# Reading a Nanobody Interface on a Diguanylate Cyclase

The target is a diguanylate cyclase from Aquificae, possibly one domain of a longer protein. Enzymes of this family make the bacterial signal cyclic di-GMP.

Target sequence: MRENVKITILKNLLEEVTKKYDYFLLQREKLLEETYKLSVTDELTGLYNRYYVLDRLENEIERALREKTSFSVVMLDLDNFKRINDKYGHLKGDEVLKKVADILKKHFRSYDVVARFGGDEFLILILSSESKNRIKKRLMDIRREIEKIFPEENLSVSFGIVTFPSDFKGLKNKDEIVRILISTVDSLMYKDKKKRKGML

The site combines helical residues, chiefly E176 to I180 and S183 to K194, with a loop from S166 to L171. It offers greasy surface (I180, L188, Y190), small polar groups (S183, T184) and charges of both signs (D167, D186, R179, K191).

The binder is a nanobody, a single antibody domain that reaches its target mainly through three loops, CDR1, CDR2 and CDR3. Residues are numbered sequentially along each chain.

Starting binder: EVQLVESGGGLVQAGGSLRLSCVASGITIGDSPMAWYRQPPGNERDWVATINVFSVYYADSVKGRFTVSRDNAKNTLYLQMNSLEPEDTATYYCWDLGSKIWGQGTLVTVSS

Structures and binding outcomes alike are predictions from modelled complexes; nothing here is measured. Each variant is compared with the incumbent, the best design so far.

## CDR2 along the helix

What does V to K at position 56 do to the binder's predicted affinity for the target? It lowers it, and the incumbent stays. Neither V56 nor K56 has a steady target contact, but neighbouring binder residue Y57 loses its packing on target R179. Perhaps the added positive charge, with no partner of its own, sits poorly near that basic residue.

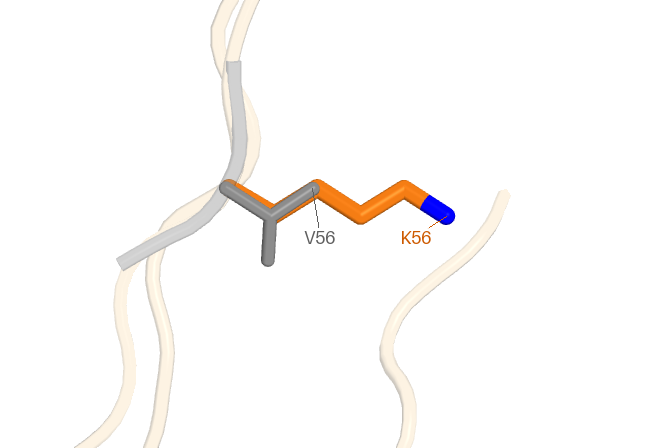
V to K at position 56, old side chain gray and new one orange; no target residue is close enough to draw in blue. These views use one predicted model apiece and draw its polar contacts as dashes; only those that persist from model to model count as bonds in the text.

With respect to the target, is the F to R variant at position 54 predicted to improve on the incumbent? No, it is roughly equal, and the incumbent stays. F54 packs on target Y190; R54 instead forms a salt bridge with target D186. A plausible reading is that the charge attraction offsets the lost aromatic packing.

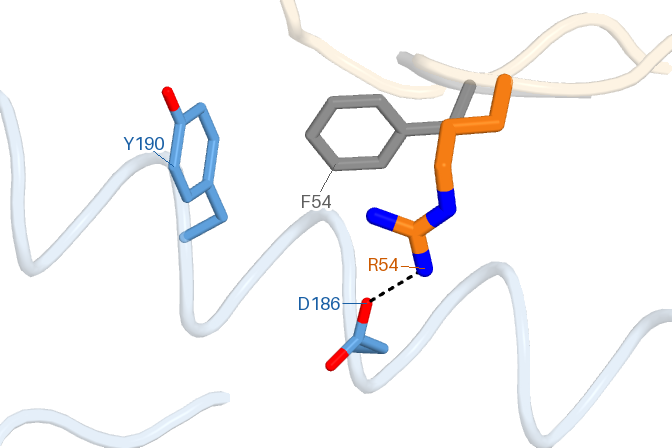
F to R at position 54, with target residues D186 and Y190.

Do S to A at position 55 and Y to F at position 57, made together, leave predicted affinity intact? No, it increases, and this variant becomes the incumbent. Both mutations remove a hydrogen bond to target S183. A55 hardly meets S183, while F57 still packs on I180 and S183 but leaves R179. Nearby, N52 loses its contacts with T184 and its packing on S183, whereas F54 gains packing on D186 and S187. The greasier surface may repay the lost polar contacts, though the two mutations' shares cannot be separated.

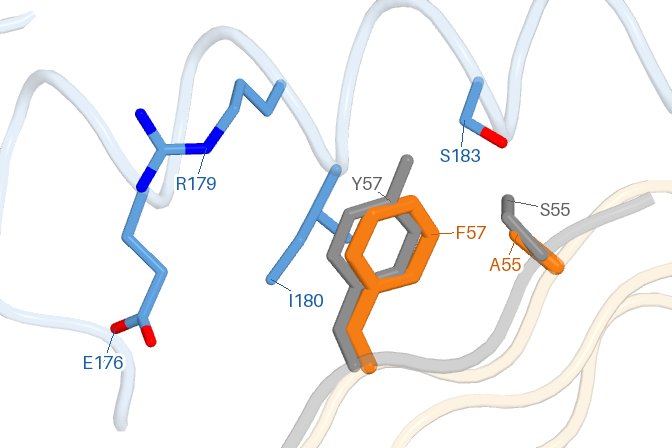
S to A at position 55 and Y to F at position 57, with target residues E176, R179, I180 and S183.

What does V to I at position 53 do to predicted affinity? Nothing meaningful; it holds steady, and the incumbent stays. Both side chains pack on target S187 and Y190. They are similarly greasy, and the slightly larger one reaches nothing new.

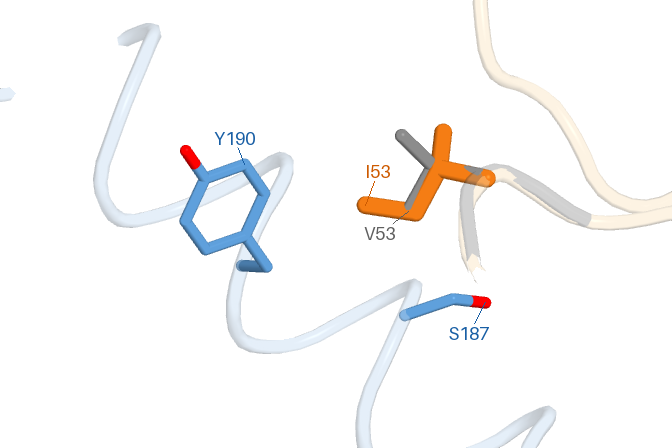
V to I at position 53, with target residues S187 and Y190.

## CDR3 beside D167, then CDR2 again

Is the variant with W to D at position 95 and L to Y at position 97 predicted to be an improvement on the incumbent? No, it is a large step backward, and the incumbent stays. W95 packs on target D167, but D95 has no steady contact. Y97 keeps D167 and adds F168 and T184, while D31 and S32 gain contacts with K191. These gains do not rescue the variant. Placing a negative charge near D167 is a likely problem, but the pair does not isolate it.

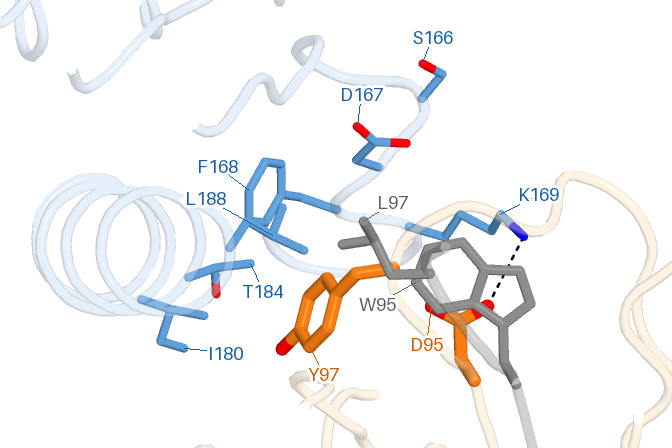
W to D at position 95 and L to Y at position 97, with target residues S166, D167, F168, K169, I180, T184 and L188.

Do F to M at position 54 and F to L at position 57 leave predicted affinity intact? No, it drops, and the incumbent stays. Both replacements touch the same target residues as before: D186, S187 and Y190 for position 54, I180 and S183 for position 57. Binder D31 also trades its salt bridge with K194 for packing on K191. Losing two aromatic rings may matter more than the unchanged contacts suggest.

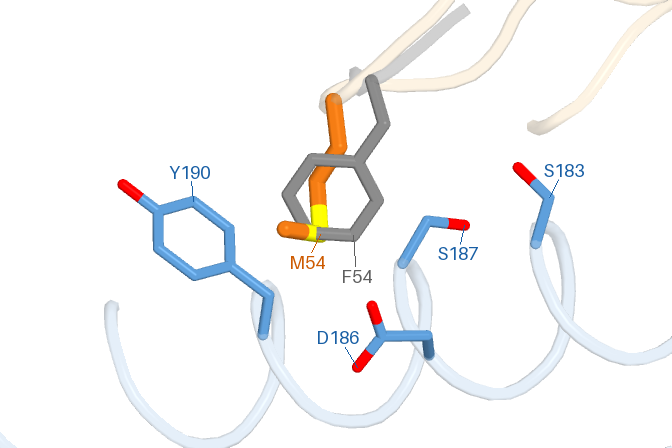
F to M at position 54, with target residues S183, D186, S187 and Y190.

## CDR1 near K191, with CDR2 alongside

What does S to A at position 32 do to predicted affinity? Nothing meaningful, so the incumbent stays. S32 only grazes target K191, and so does A32. The lost hydroxyl was making no steady contact, which fits the flat result.

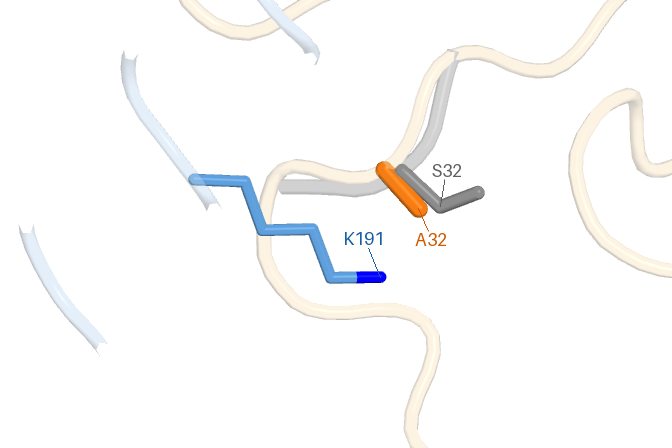
S to A at position 32, with target residue K191.

Is the S to N variant at position 32 predicted to improve on the incumbent? Yes, it is an improvement, and it becomes the incumbent. N32 forms a hydrogen bond with target K191, where S32 only grazed it. Binder K100 also gains a hydrogen bond to S166. The longer polar side chain probably helps by engaging K191.

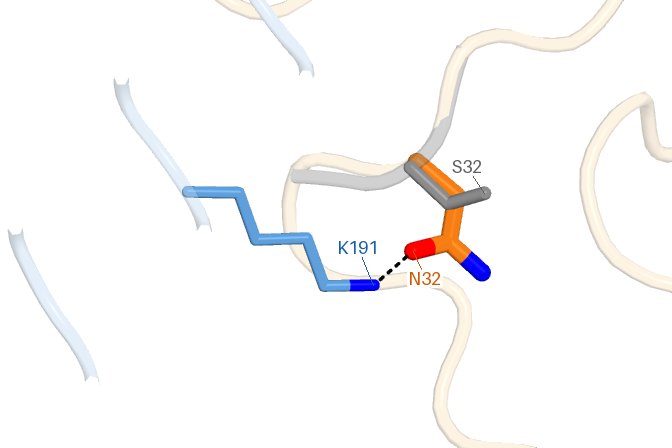
S to N at position 32, with target residue K191.

Do F to W at position 54 and F to A at position 57 leave predicted affinity intact? No, it drops sharply, and the incumbent stays. Before the change, F54 packs on target D186, S187 and Y190, and F57 on R179, I180 and S183. Afterwards the model cannot place either residue reliably. Removing the ring at 57 may open a gap, but the bulkier W54 is also present, so the cause stays unassigned.

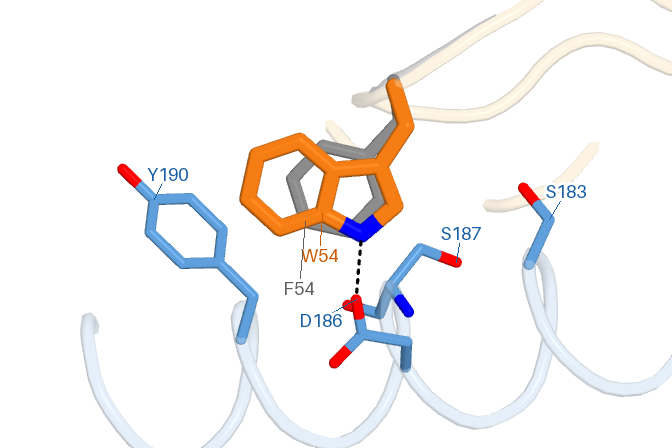
F to W at position 54, with target residues S183, D186, S187 and Y190.

What does P to V at position 33 do to predicted affinity? It holds steady, and the incumbent stays. P33 and V33 both pack on target T184 and L188. V53 gains a backbone hydrogen bond to S187, while T50 loses its packing on I180. Another compact, greasy side chain seems to serve equally well here.

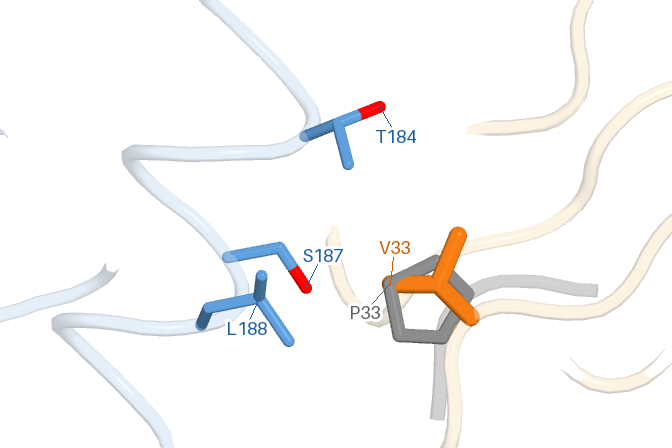
P to V at position 33, with target residues T184, S187 and L188.

Is the D to T variant at position 31 predicted to be an improvement on the incumbent? No, the two are roughly equal, and the incumbent stays. D31 forms a salt bridge with target K194; T31 gives that up and merely brushes K191. The charge pair apparently contributes little overall.

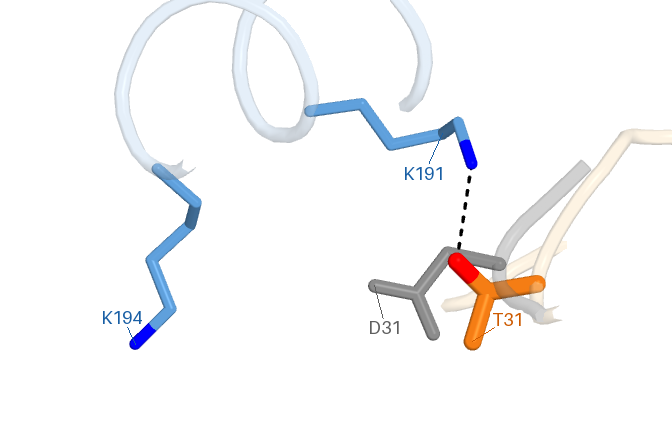
D to T at position 31, with target residues K191 and K194.

Do F to T at position 54 and F to P at position 57 leave predicted affinity intact? No, it falls by a large margin, and the incumbent stays. Two aromatic residues that pack along the target helix become smaller ones, and neither has a dependable modelled position. The loss of greasy bulk is a reasonable suspect, with the blame shared between the two.

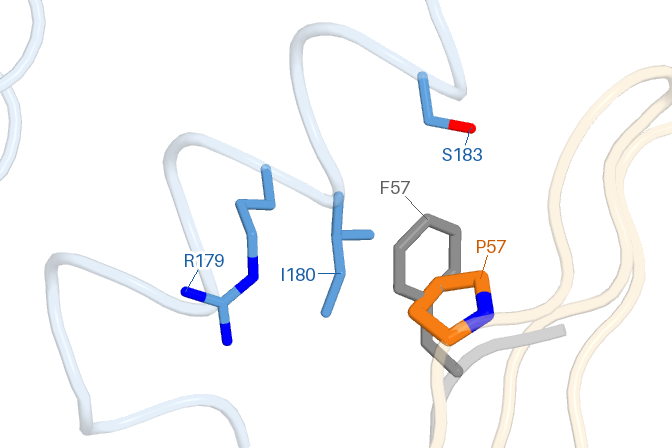
F to P at position 57, with target residues R179, I180 and S183.

## Where CDR1 and CDR3 approach L188

What do P to T at position 33 and L to I at position 97 do together to predicted affinity? They lower it, and the incumbent stays. T33 keeps target T184 and gains a hydrogen bond to S187, but loses L188. I97 still packs on D167. T50 leaves I180, and K100 loses its hydrogen bond to S166. The more polar T33 may suit greasy L188 poorly, though I97 could contribute too.

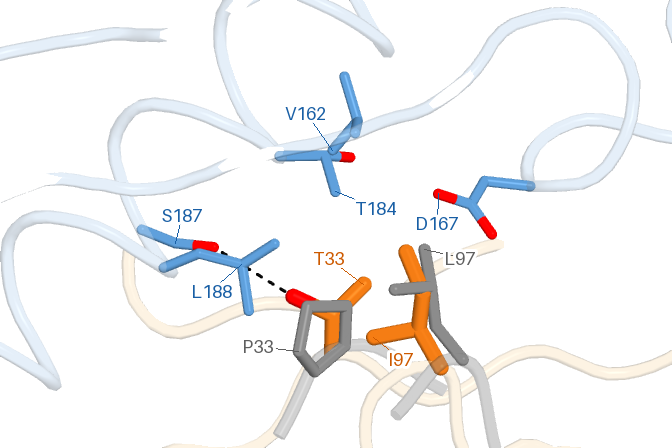
P to T at position 33 and L to I at position 97, with target residues V162, D167, T184, S187 and L188.

Is the variant with I to V at position 29, L to M at position 97 and G to E at position 98 predicted to improve on the incumbent? Yes, it is an improvement, and it becomes the incumbent. Position 29 has no steady target contact before or after. M97 keeps D167 and adds T184. E98, replacing a glycine without contacts, packs on L188 and forms a salt bridge with K191. Two hydrogen bonds disappear, N52 to the backbone of S183 and K100 to S166. The new opposite-charge pair is an attractive explanation, but the three mutations are not tested apart.

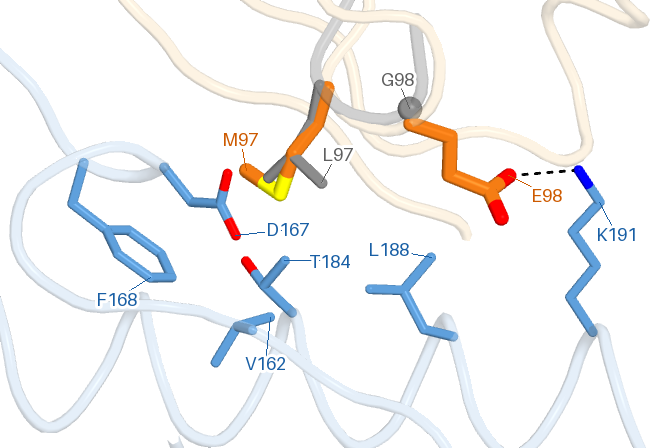
L to M at position 97 and G to E at position 98, with target residues V162, D167, F168, T184, L188 and K191.

## CDR2 and CDR1 around the helix

Do N to Q at position 52 and F to W at position 54 leave predicted affinity intact? No, it drops heavily, and the incumbent stays. Q52 gains hydrogen bonds to T184 and the backbone of I180 while keeping S183, and W54 touches the same residues as F54. Packing on S187 is lost by positions 52 and 53. The contact list does not account for so large a fall; crowding by two larger side chains is only a possibility.

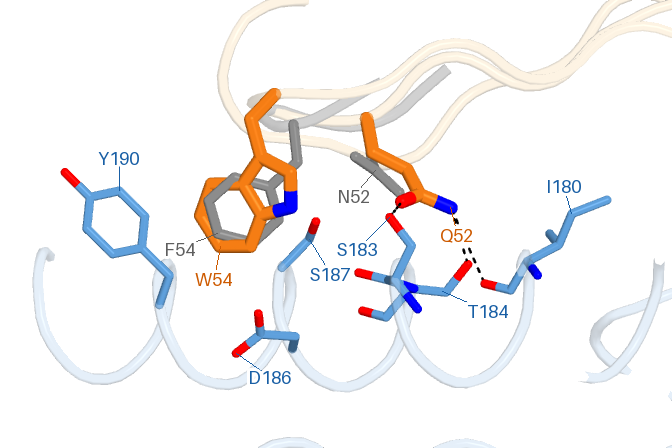
N to Q at position 52 and F to W at position 54, with target residues I180, S183, T184, D186, S187 and Y190.

What do N to Y at position 52, V to Y at position 53 and F to I at position 54 do to predicted affinity? They lower it greatly, and the incumbent stays. N52 bonds to target S183, V53 packs on S187 and Y190, and F54 spans D186, S187 and Y190. None of the replacements settles into a reliable position. Two bulky tyrosines may not fit, but no single mutation can be blamed.

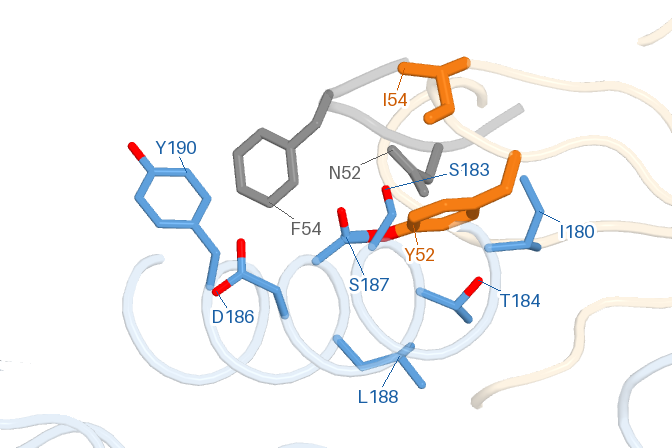
N to Y at position 52 and F to I at position 54, with target residues I180, S183, T184, D186, S187, L188 and Y190.

Is the variant with F to Y at position 54 and F to I at position 57 predicted to be an improvement on the incumbent? No, it is a large step backward, and the incumbent stays. Y54 retains all three of F54's contacts. I57 keeps only I180, losing R179 and S183, and W47 no longer packs on G170. The missing ring at 57 may explain part of the loss, although Y54's added hydroxyl is not ruled out.

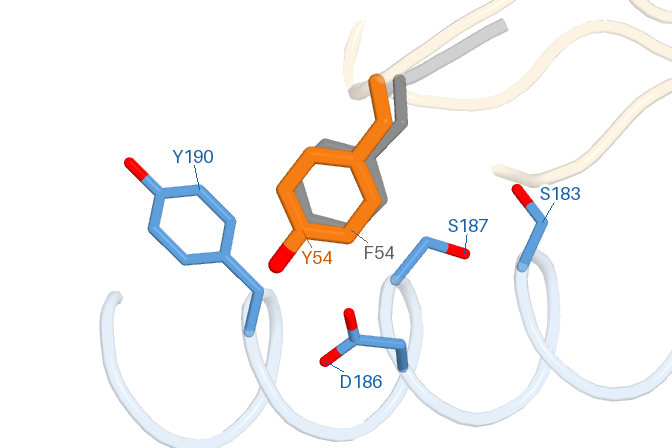
F to Y at position 54, with target residues S183, D186, S187 and Y190.

Does D to E at position 31 leave predicted affinity intact? Yes, it is essentially unchanged, and the incumbent stays. Both acids pack on target K191, and M97 gains packing on F168. The same charge on a slightly longer side chain appears to bring no net benefit.

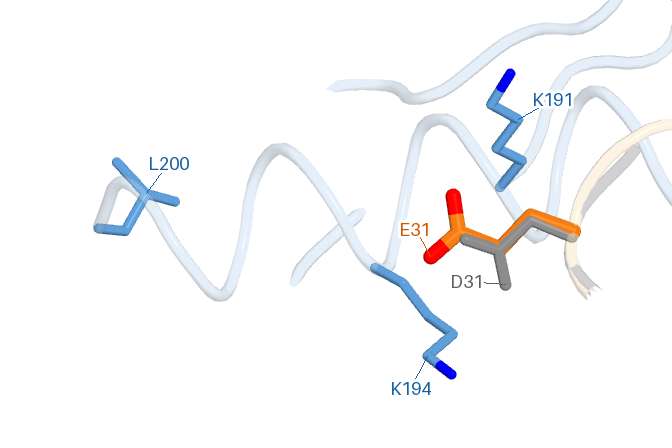
D to E at position 31, with target residues K191, K194 and L200.

## What this target wants from a binder

The overall best is the variant that introduced V29, M97 and E98, which also carries N32, A55 and F57. It is predicted to bind far better than the starting binder.

Final binder: EVQLVESGGGLVQAGGSLRLSCVASGITVGDNPMAWYRQPPGNERDWVATINVFAVFYADSVKGRFTVSRDNAKNTLYLQMNSLEPEDTATYYCWDMESKIWGQGTLVTVSS

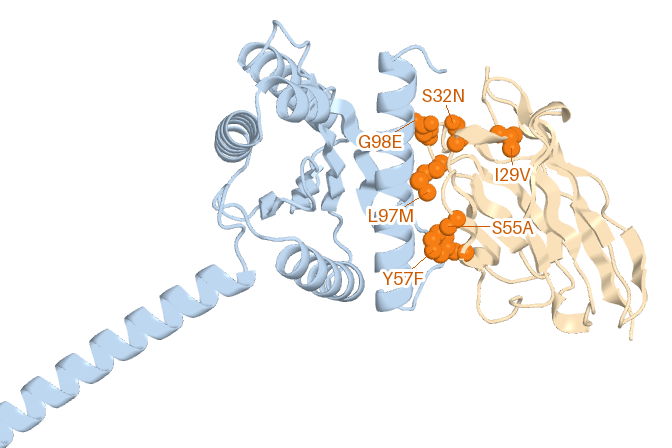
The whole final complex, target pale blue and binder pale orange, with side chains that differ from the start as orange spheres.

The predictions favor an aromatic, greasy CDR2 surface against the helix. F54 lies over D186, S187 and Y190, and F57 over R179, I180 and S183. Every variant that removes the ring at 57 loses ground, though always with a change at 54. Arginine at 54 is tolerated in the starting background. At 52, a compact polar asparagine is the safer choice, since larger replacements appear only in failing combinations; at 53, V and I are equivalent.

Around K191, the predictions favor asparagine at 32 and, less certainly, an acid at 98. Position 31 is permissive. Position 33 suits a compact greasy residue that reaches T184 and L188. Near D167, keeping W95 is prudent, and M97 belongs to a winning combination. The main things to avoid are an acid at 95, lysine at 56, and trading CDR2's aromatic packing for extra hydrogen bonds.